The site on this target poses a problem of mixed chemistry. Its loops are rich in aspartate and glutamate, while aromatic and aliphatic side chains lie among and beside them. A binder has to cover the nonpolar surfaces without stripping water from acidic groups for which it offers no partner.

The target is the monoheme c-type cytochrome of Campylobacter molybdopterin-containing oxidoreductase IV, in the DMSO/TMAO/BSO reductase family, and the binder is a 92-residue minibinder. All structures and binding effects described here are predicted by computation, and none is measured in a laboratory.

Target sequence: MRKILTHLALASLLLGAENFIGSNTEILDKVSGKPLATLLVGAKVEILKDDKEYVLAQYQGYLPEGSDISYARLGVLEADLKTTNLKALKQVEKVKDDYDNEWLKVSIKGFVKKDSLKPLATLQTEGEELFKTRCGGCHALHHYDEYNANVWPSVVESMRANSALDDTEFATLVRFLQSKAPTE

Starting binder sequence: MLAEALSSRKGHLREPPEEIEEIVDPEQINPEHAAFIAAVVASGELKSAKAFRLFLFLRQAKSREARRKYARKLVEELREEGITPEEAARRQ

Predicted structure:
Amino acid sequence: MRKILTHLALASLLLGAENFIGSNTEILDKVSGKPLATLLVGAKVEILKDDKEYVLAQYQGYLPEGSDISYARLGVLEADLKTTNLKALKQVEKVKDDYDNEWLKVSIKGFVKKDSLKPLATLQTEGEELFKTRCGGCHALHHYDEYNANVWPSVVESMRANSALDDTEFATLVRFLQSKAPTE
Amino acid sequence: MLAEALSSRKGHLREPPEEIEEIVDPEQINPEHAAFIAAVVASGELKSAKAFRLFLFLRQAKSREARRKYARKLVEELREEGITPEEAARRQ
């Protein structure tokens, strides 16, 4: 009974943990330091230390050759991090996706503002709300799985002028739709 | 618009995006590759998930070398799918 309750408490903590980027934010080399990259809405981080208004966080992702964007999964364009300074990323290993394209698994540690973090459940609720309120005038959008996960960024981008989405709202909506969409 | 071009779950492009000339710029990539990709996009033959992802990587590439690599890979993939420059041109 106590072991079961401990596992349920850990599972509940992980589901409600504020370890996803909830608004586009910089990852810094030190508290109040220089930006190394921009973390995008939906990126998952590991919280290593709590430091007042910041956390020391670790991000890991997949960088296609020649890209300045690191993604959450091989073969799926779930944008997590953008940087003009590729040297800030630790190169963990070279990997291939299911179509034999080369990616680089990357990691970075740095300081992230605590108030940029949200639980996954909150991001999903916000994304669903954005879909309902901002995409209601788009007759082509009937269901979350209408388009492939790699297509949704372009579909939502085409709607921005008529939907008033800012960059954080755009990323929130896209990452929500990608989470519901087919990948093949 | 792009939303209409992407009417299926398989992620294909039926119509050229407005920025197609910037994506397949013959001054940035091999001109024969640029012409082929443009014709395929215009004819609606960019249909597979693999080809579409290569097209998006080409769109996002930040260096001339990366753009040339992804354009070459996209052309190779399209040819493996049985799409030829002549077929793409006839469908325009």

In the starting model, binder helix 4 makes most of the contacts, with support from helices 1 and 5 and a loop. Each candidate is built on and compared with the template, meaning the best-ranked design up to that point.

## Tyr70→Ser

With Tyr70→Ser, the candidate ranks worse than the starting design, which remains the template. Tyr70 sits in binder helix 5, where it lies against target Glu65 and hydrogen-bonds to that residue's backbone. Serine keeps a hydroxyl but holds it much closer to the helix, so it probably cannot reach the same partner, and it has no ring to supply contact surface. The calculation finds no reliable placement for this candidate, so that explanation rests on the tyrosine's contacts alone.

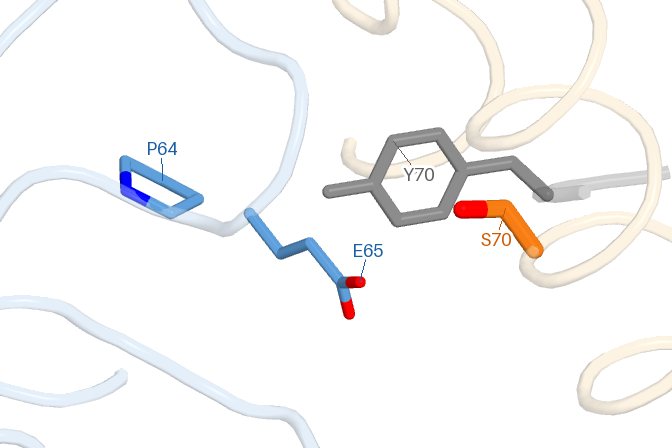
Tyr70→Ser is shown with the old side chain in gray, the new one in orange, and target Pro64 and Glu65 in blue. Here and below, any dashes link polar atoms that lie close in one sampled model; the text counts only contacts that most of the models share.

## Arg59→Thr

Arg59→Thr is predicted to weaken binding and is not kept. From binder helix 4, Arg59 forms a hydrogen bond with Ser154 in a target helix. Arginine carries its donors at the end of a long, flexible chain, whereas threonine is short and branches next to the backbone, a shape less suited to helices. Lost reach and a less stable helix are both plausible causes, but the modelled complex is too uncertain to separate them.

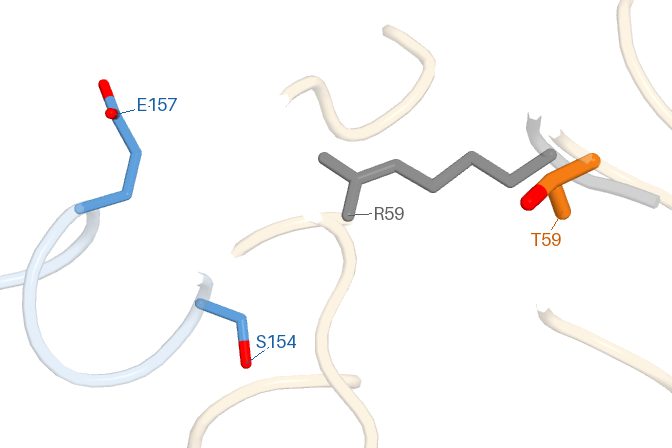
Arg59→Thr is shown beside target Ser154 and Glu157.

## Glu15→Leu

The calculation favors Glu15→Leu, and this candidate becomes the template. Position 15 lies in a binder loop, and neither glutamate nor leucine keeps a steady contact with the target, so contacts do not explain the gain. Removing a negative charge might ease the approach to an acidic site, or leucine might settle the loop, but both ideas are conjecture.

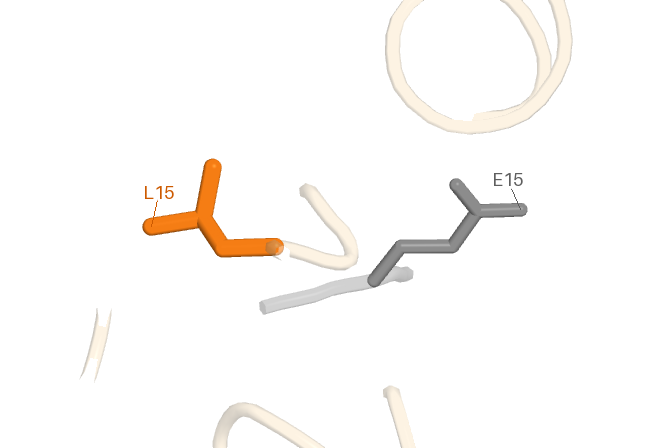
Glu15→Leu is shown with the old binder laid onto the new pose and no target residue near enough to draw.

## Leu56→Val

The Leu56→Val candidate is predicted to bind far more weakly, so the template keeps its leucine. Leu56 projects from binder helix 4 and rests against target Leu77 and Asn150, bridging a loop and a helix that are distant in sequence. Valine is also hydrophobic, but it is a carbon shorter and carries its bulk near the backbone. It may leave a gap between the proteins, although no dependable pose is available to show one. A substitution that looks conservative can thus carry a large predicted cost.

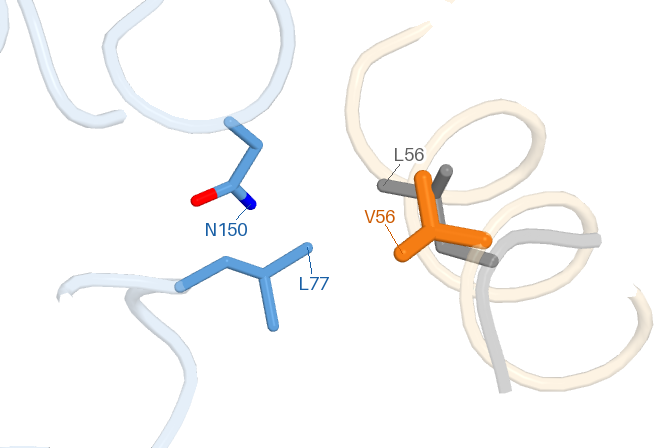
Leu56→Val is shown with target Leu77 and Asn150.

## Lys50→Arg

Lys50→Arg ranks far worse than the template and is set aside. Lys50, in binder helix 4, lies against target Tyr99. Both lysine and arginine are positive, so net charge cannot account for the difference. Lysine's slender chain may fit along the tyrosine in a way that arginine's broad guanidinium group cannot. Arginine often pairs well with aromatic rings, however, and this candidate cannot be placed with confidence, so the steric explanation is tentative.

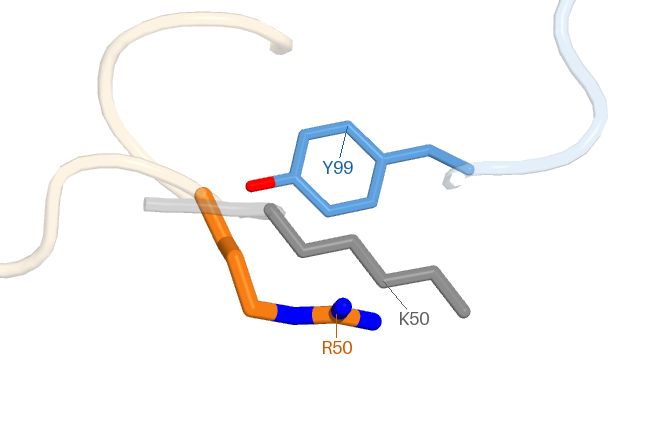
Lys50→Arg is shown next to target Tyr99.

## Ala61→Ser

Ala61→Ser is expected to hurt, and alanine stays. In the binder loop between helices 4 and 5, Ala61 only grazes target Gly66. Serine brushes both Gly66 and Glu65 of the target, and binder Ala66 comes to rest against that same glutamate. The added contact evidently does not compensate for whatever is lost. One possibility is that the new hydroxyl is partly shielded from water without gaining a hydrogen bond to the target.

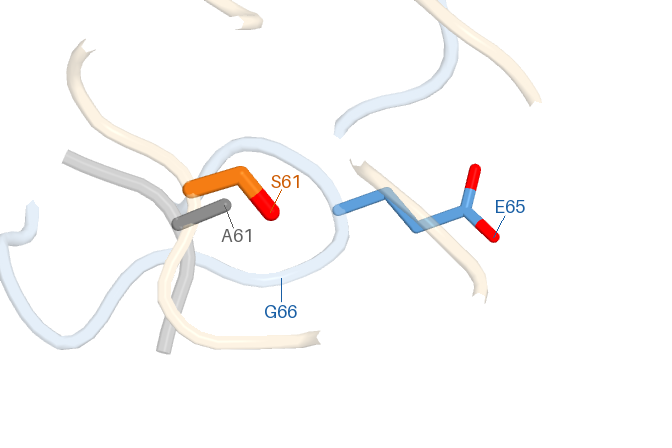
Ala61→Ser is shown with target Glu65 and Gly66.

## Phe52→Ile

Phe52→Ile is predicted to strengthen binding and joins Leu15 in the template. In binder helix 4, the phenylalanine contacts target Asn150 and Val151, while isoleucine contacts only Val151. Binder Tyr70 also stops packing against target Glu65. Since the ranking improves as contacts disappear, the contacts offer no direct explanation. A compact aliphatic side chain may simply sit more comfortably against this target helix than a rigid ring does.

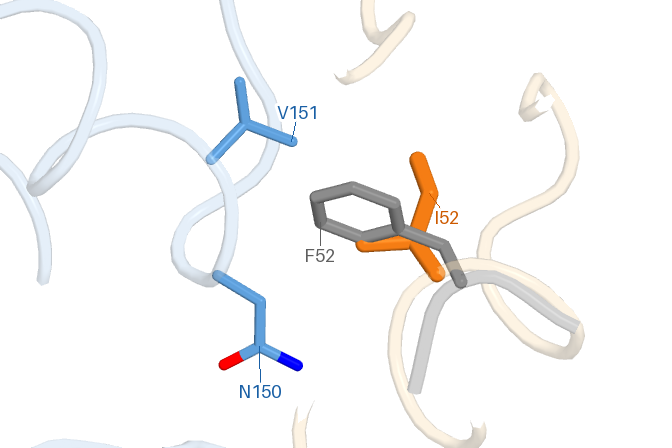
Phe52→Ile is shown against target Asn150 and Val151.

## Ser8→Ala

Ser8→Ala leaves the ranking about the same and is not carried forward. In this template, Ser8 of binder helix 1 makes only glancing contact with target Tyr147, and alanine has no steady partner. Elsewhere, binder Gln60 gains a hydrogen bond to target Tyr71 and loses its packing against target Ser67. The serine hydroxyl appears to contribute little here.

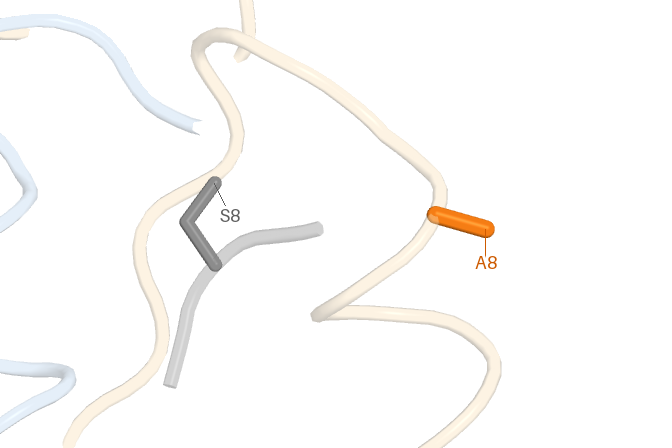
Ser8→Ala is shown with the old binder superimposed on the new pose and no target residue within drawing range.

## Ala3→Asp

The calculation is essentially indifferent to Ala3→Asp, and the template is unchanged. Near the beginning of binder helix 1, neither residue has a lasting contact with the target. An added negative charge therefore seems tolerable at this position, which cautions against reading the Glu15→Leu result as a general rule about the binder's net charge.

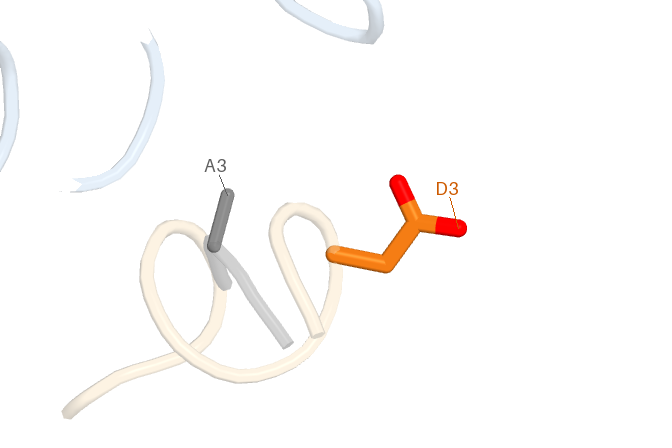
Ala3→Asp is shown with the old binder laid onto the new pose and no target residue close enough to appear.

## Phe57→Leu

With Phe57→Leu, the binder is predicted to bind more tightly, and the substitution enters the template alongside Leu15 and Ile52. Phe57 extends from helix 4 onto a largely nonpolar target patch formed by Pro64, Leu77, Asn101 and Trp103. Leucine gives up Leu77 but keeps the rest.

Its neighbors adjust too. Binder Arg53 gains packing against target Asp97, and binder Gln60 trades packing on target Ser67 for packing and a hydrogen bond with target Tyr71. Binder Leu56 loses contact with target Leu77, so that particular contact appears dispensable. The smaller side chain at position 57 may let helix 4 seat itself better. The bond to Tyr71 is unlikely to be the whole reason, since it also appears with Ser8→Ala, which brings no gain.

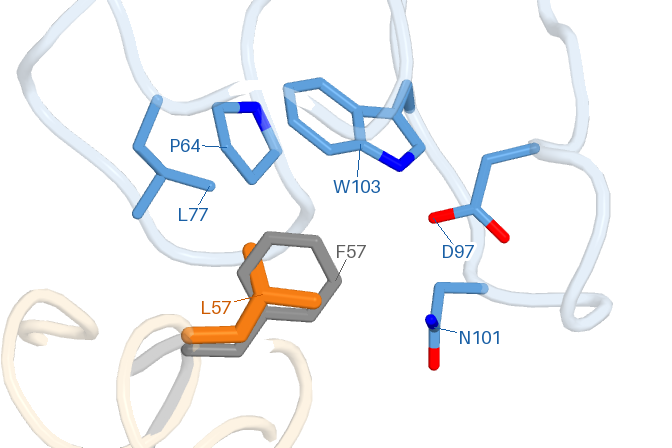
Phe57→Leu is shown among target Pro64, Leu77, Asp97, Asn101 and Trp103.

## Gln60→Val

Gln60→Val ranks about level with the template, so glutamine is retained. At the end of binder helix 4, Gln60 hydrogen-bonds to target Ser67 and Tyr71 and leans on the tyrosine. Valine has no polar side-chain atoms, but its backbone bonds to Ser67 and it packs against target Leu77. The nonpolar contact may roughly repay the lost polar one, especially as hydrogen bonds open to water often add little net stability.

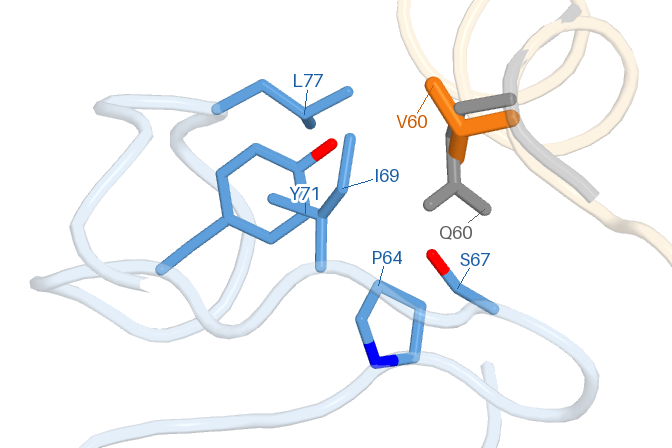
Gln60→Val is shown with target Pro64, Ser67, Ile69, Tyr71 and Leu77.

## Ser8→Val

Ser8→Val is expected neither to help nor to hurt, and it is not adopted. In the current template, binder Ser8 rests against target Tyr147 and hydrogen-bonds to it through the serine backbone. Valine contacts target Val155 instead, while binder Ser63 gains a backbone-to-backbone hydrogen bond with target Gly66. With alanine and valine each ranking like serine, this part of helix 1 seems able to take several comparable arrangements.

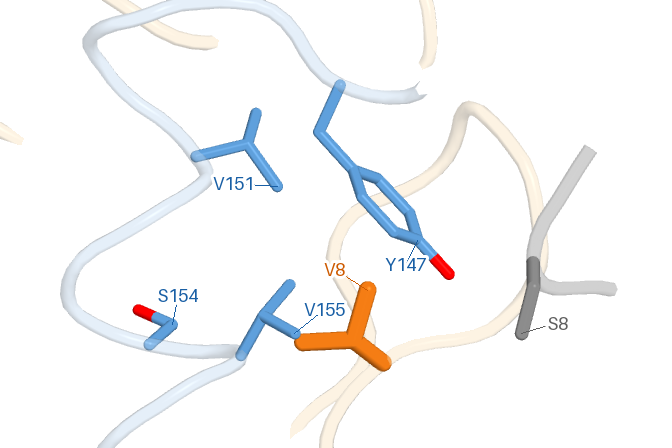
Ser8→Val is shown with target Tyr147, Val151, Ser154 and Val155, with the old binder laid onto the new pose.

## Gly11→Thr

Predicted binding is about unchanged by Gly11→Thr, and the template keeps glycine. This binder loop residue skims target Glu146, Tyr147 and Val151, whereas threonine lightly touches only Tyr147. Glycine can be hard to replace where a loop needs unusual backbone angles or has little room. Here a branched side chain appears to fit without finding a useful partner.

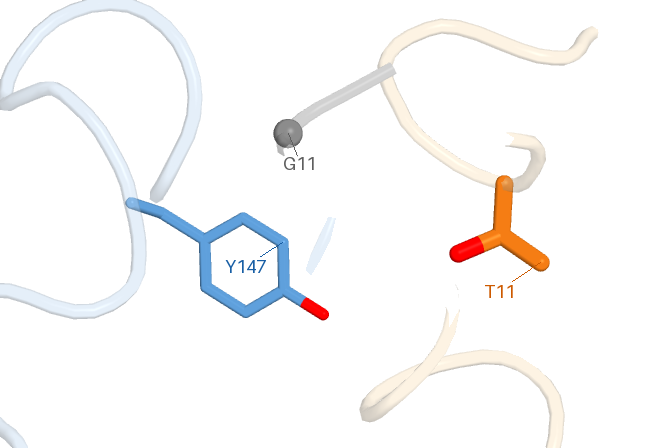
Gly11→Thr is shown near target Tyr147, with the old binder superimposed on the new pose.

## Gln60→Tyr

Gln60→Tyr is neither favored nor disfavored by the calculation, leaving the template as it is. The binder tyrosine packs against target Leu77, replacing the glutamine's interactions with target Ser67 and Tyr71. An amide, a small branched hydrocarbon and a large aromatic all rank alike at this position. The likely reading is that it has room to spare and can use either the polar or the nonpolar surface nearby.

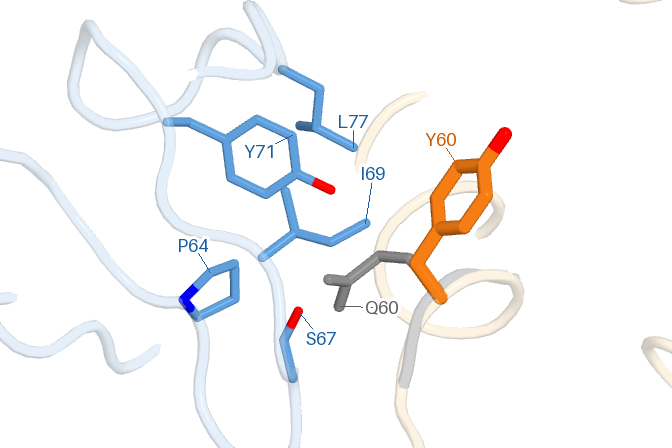
Gln60→Tyr is shown with target Pro64, Ser67, Ile69, Tyr71 and Leu77.

## Leu54→Phe

The Leu54→Phe candidate ranks about the same as the template and does not replace it. Leu54, in binder helix 4, scarcely reaches target Asn101, while phenylalanine packs against both Asn101 and Tyr99. Binder Tyr70 also gains contact with target Asn101. Against this, packing is lost between binder Arg53 and target Asp97 and between binder Gln60 and target Tyr71. The binder's own Glu65 also comes close to the target's Glu65, bringing like charges together. The gains and costs plausibly cancel.

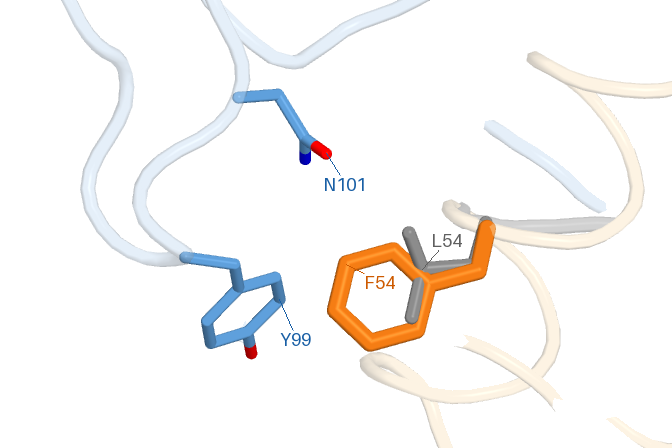
Leu54→Phe is shown beside target Tyr99 and Asn101.

## The resulting design

The best-ranked design carries Glu15→Leu + Phe52→Ile + Phe57→Leu. It ranks far better than the starting binder, and its interface is predicted with confidence.

Final binder sequence: MLAEALSSRKGHLRLPPEEIEEIVDPEQINPEHAAFIAAVVASGELKSAKAIRLFLLLRQAKSREARRKYARKLVEELREEGITPEEAARRQ

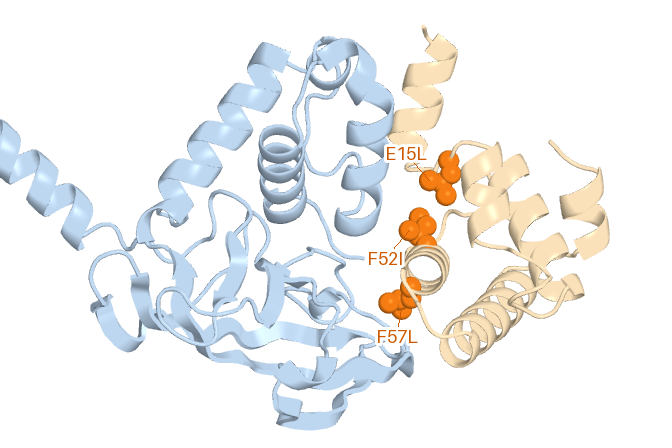
The whole final complex is shown with the target in pale blue, the binder in pale orange, and the side chains that differ from the start as orange spheres.

## What the predictions favor

The predictions favor a binder whose helix 4 presents medium-sized aliphatic side chains: Ile52 against target Val151, Leu56 against target Asn150, and Leu57 against target Pro64, Asn101 and Trp103. Fit appears to matter more than bulk, since phenylalanine ranks lower at positions 52 and 57, while shortening position 56 to valine is strongly disfavored.

Around that center, the calculation prefers binder Lys50 against target Tyr99, binder Tyr70 within reach of the target Glu65 backbone, and alanine at position 61. It also prefers arginine to threonine at position 59, although the starting hydrogen bond to target Ser154 is not among the final contacts. The replacements to avoid here are arginine at 50, threonine at 59, and serine at 61 or 70.

In the final model, long basic side chains meet the target's acidic groups. Binder Arg53 forms salt bridges with target Asp97 and Asp98, as does binder Lys69 with target Glu65 and Glu102. Binder Lys62 lies against target Asp68, and binder Lys73 hydrogen-bonds to target Asn101 and the Asp100 backbone. No candidate varies these positions, so their value is inferred from contacts alone.

Binder positions 3, 8, 11, 54 and 60 accept the substitutions tried without clear gain, and leucine is favored over glutamate at 15 for reasons the contacts do not reveal. Overall, the predictions favor a closely fitted aliphatic center on helix 4, bordered by side chains long enough to reach the target's acidic loops.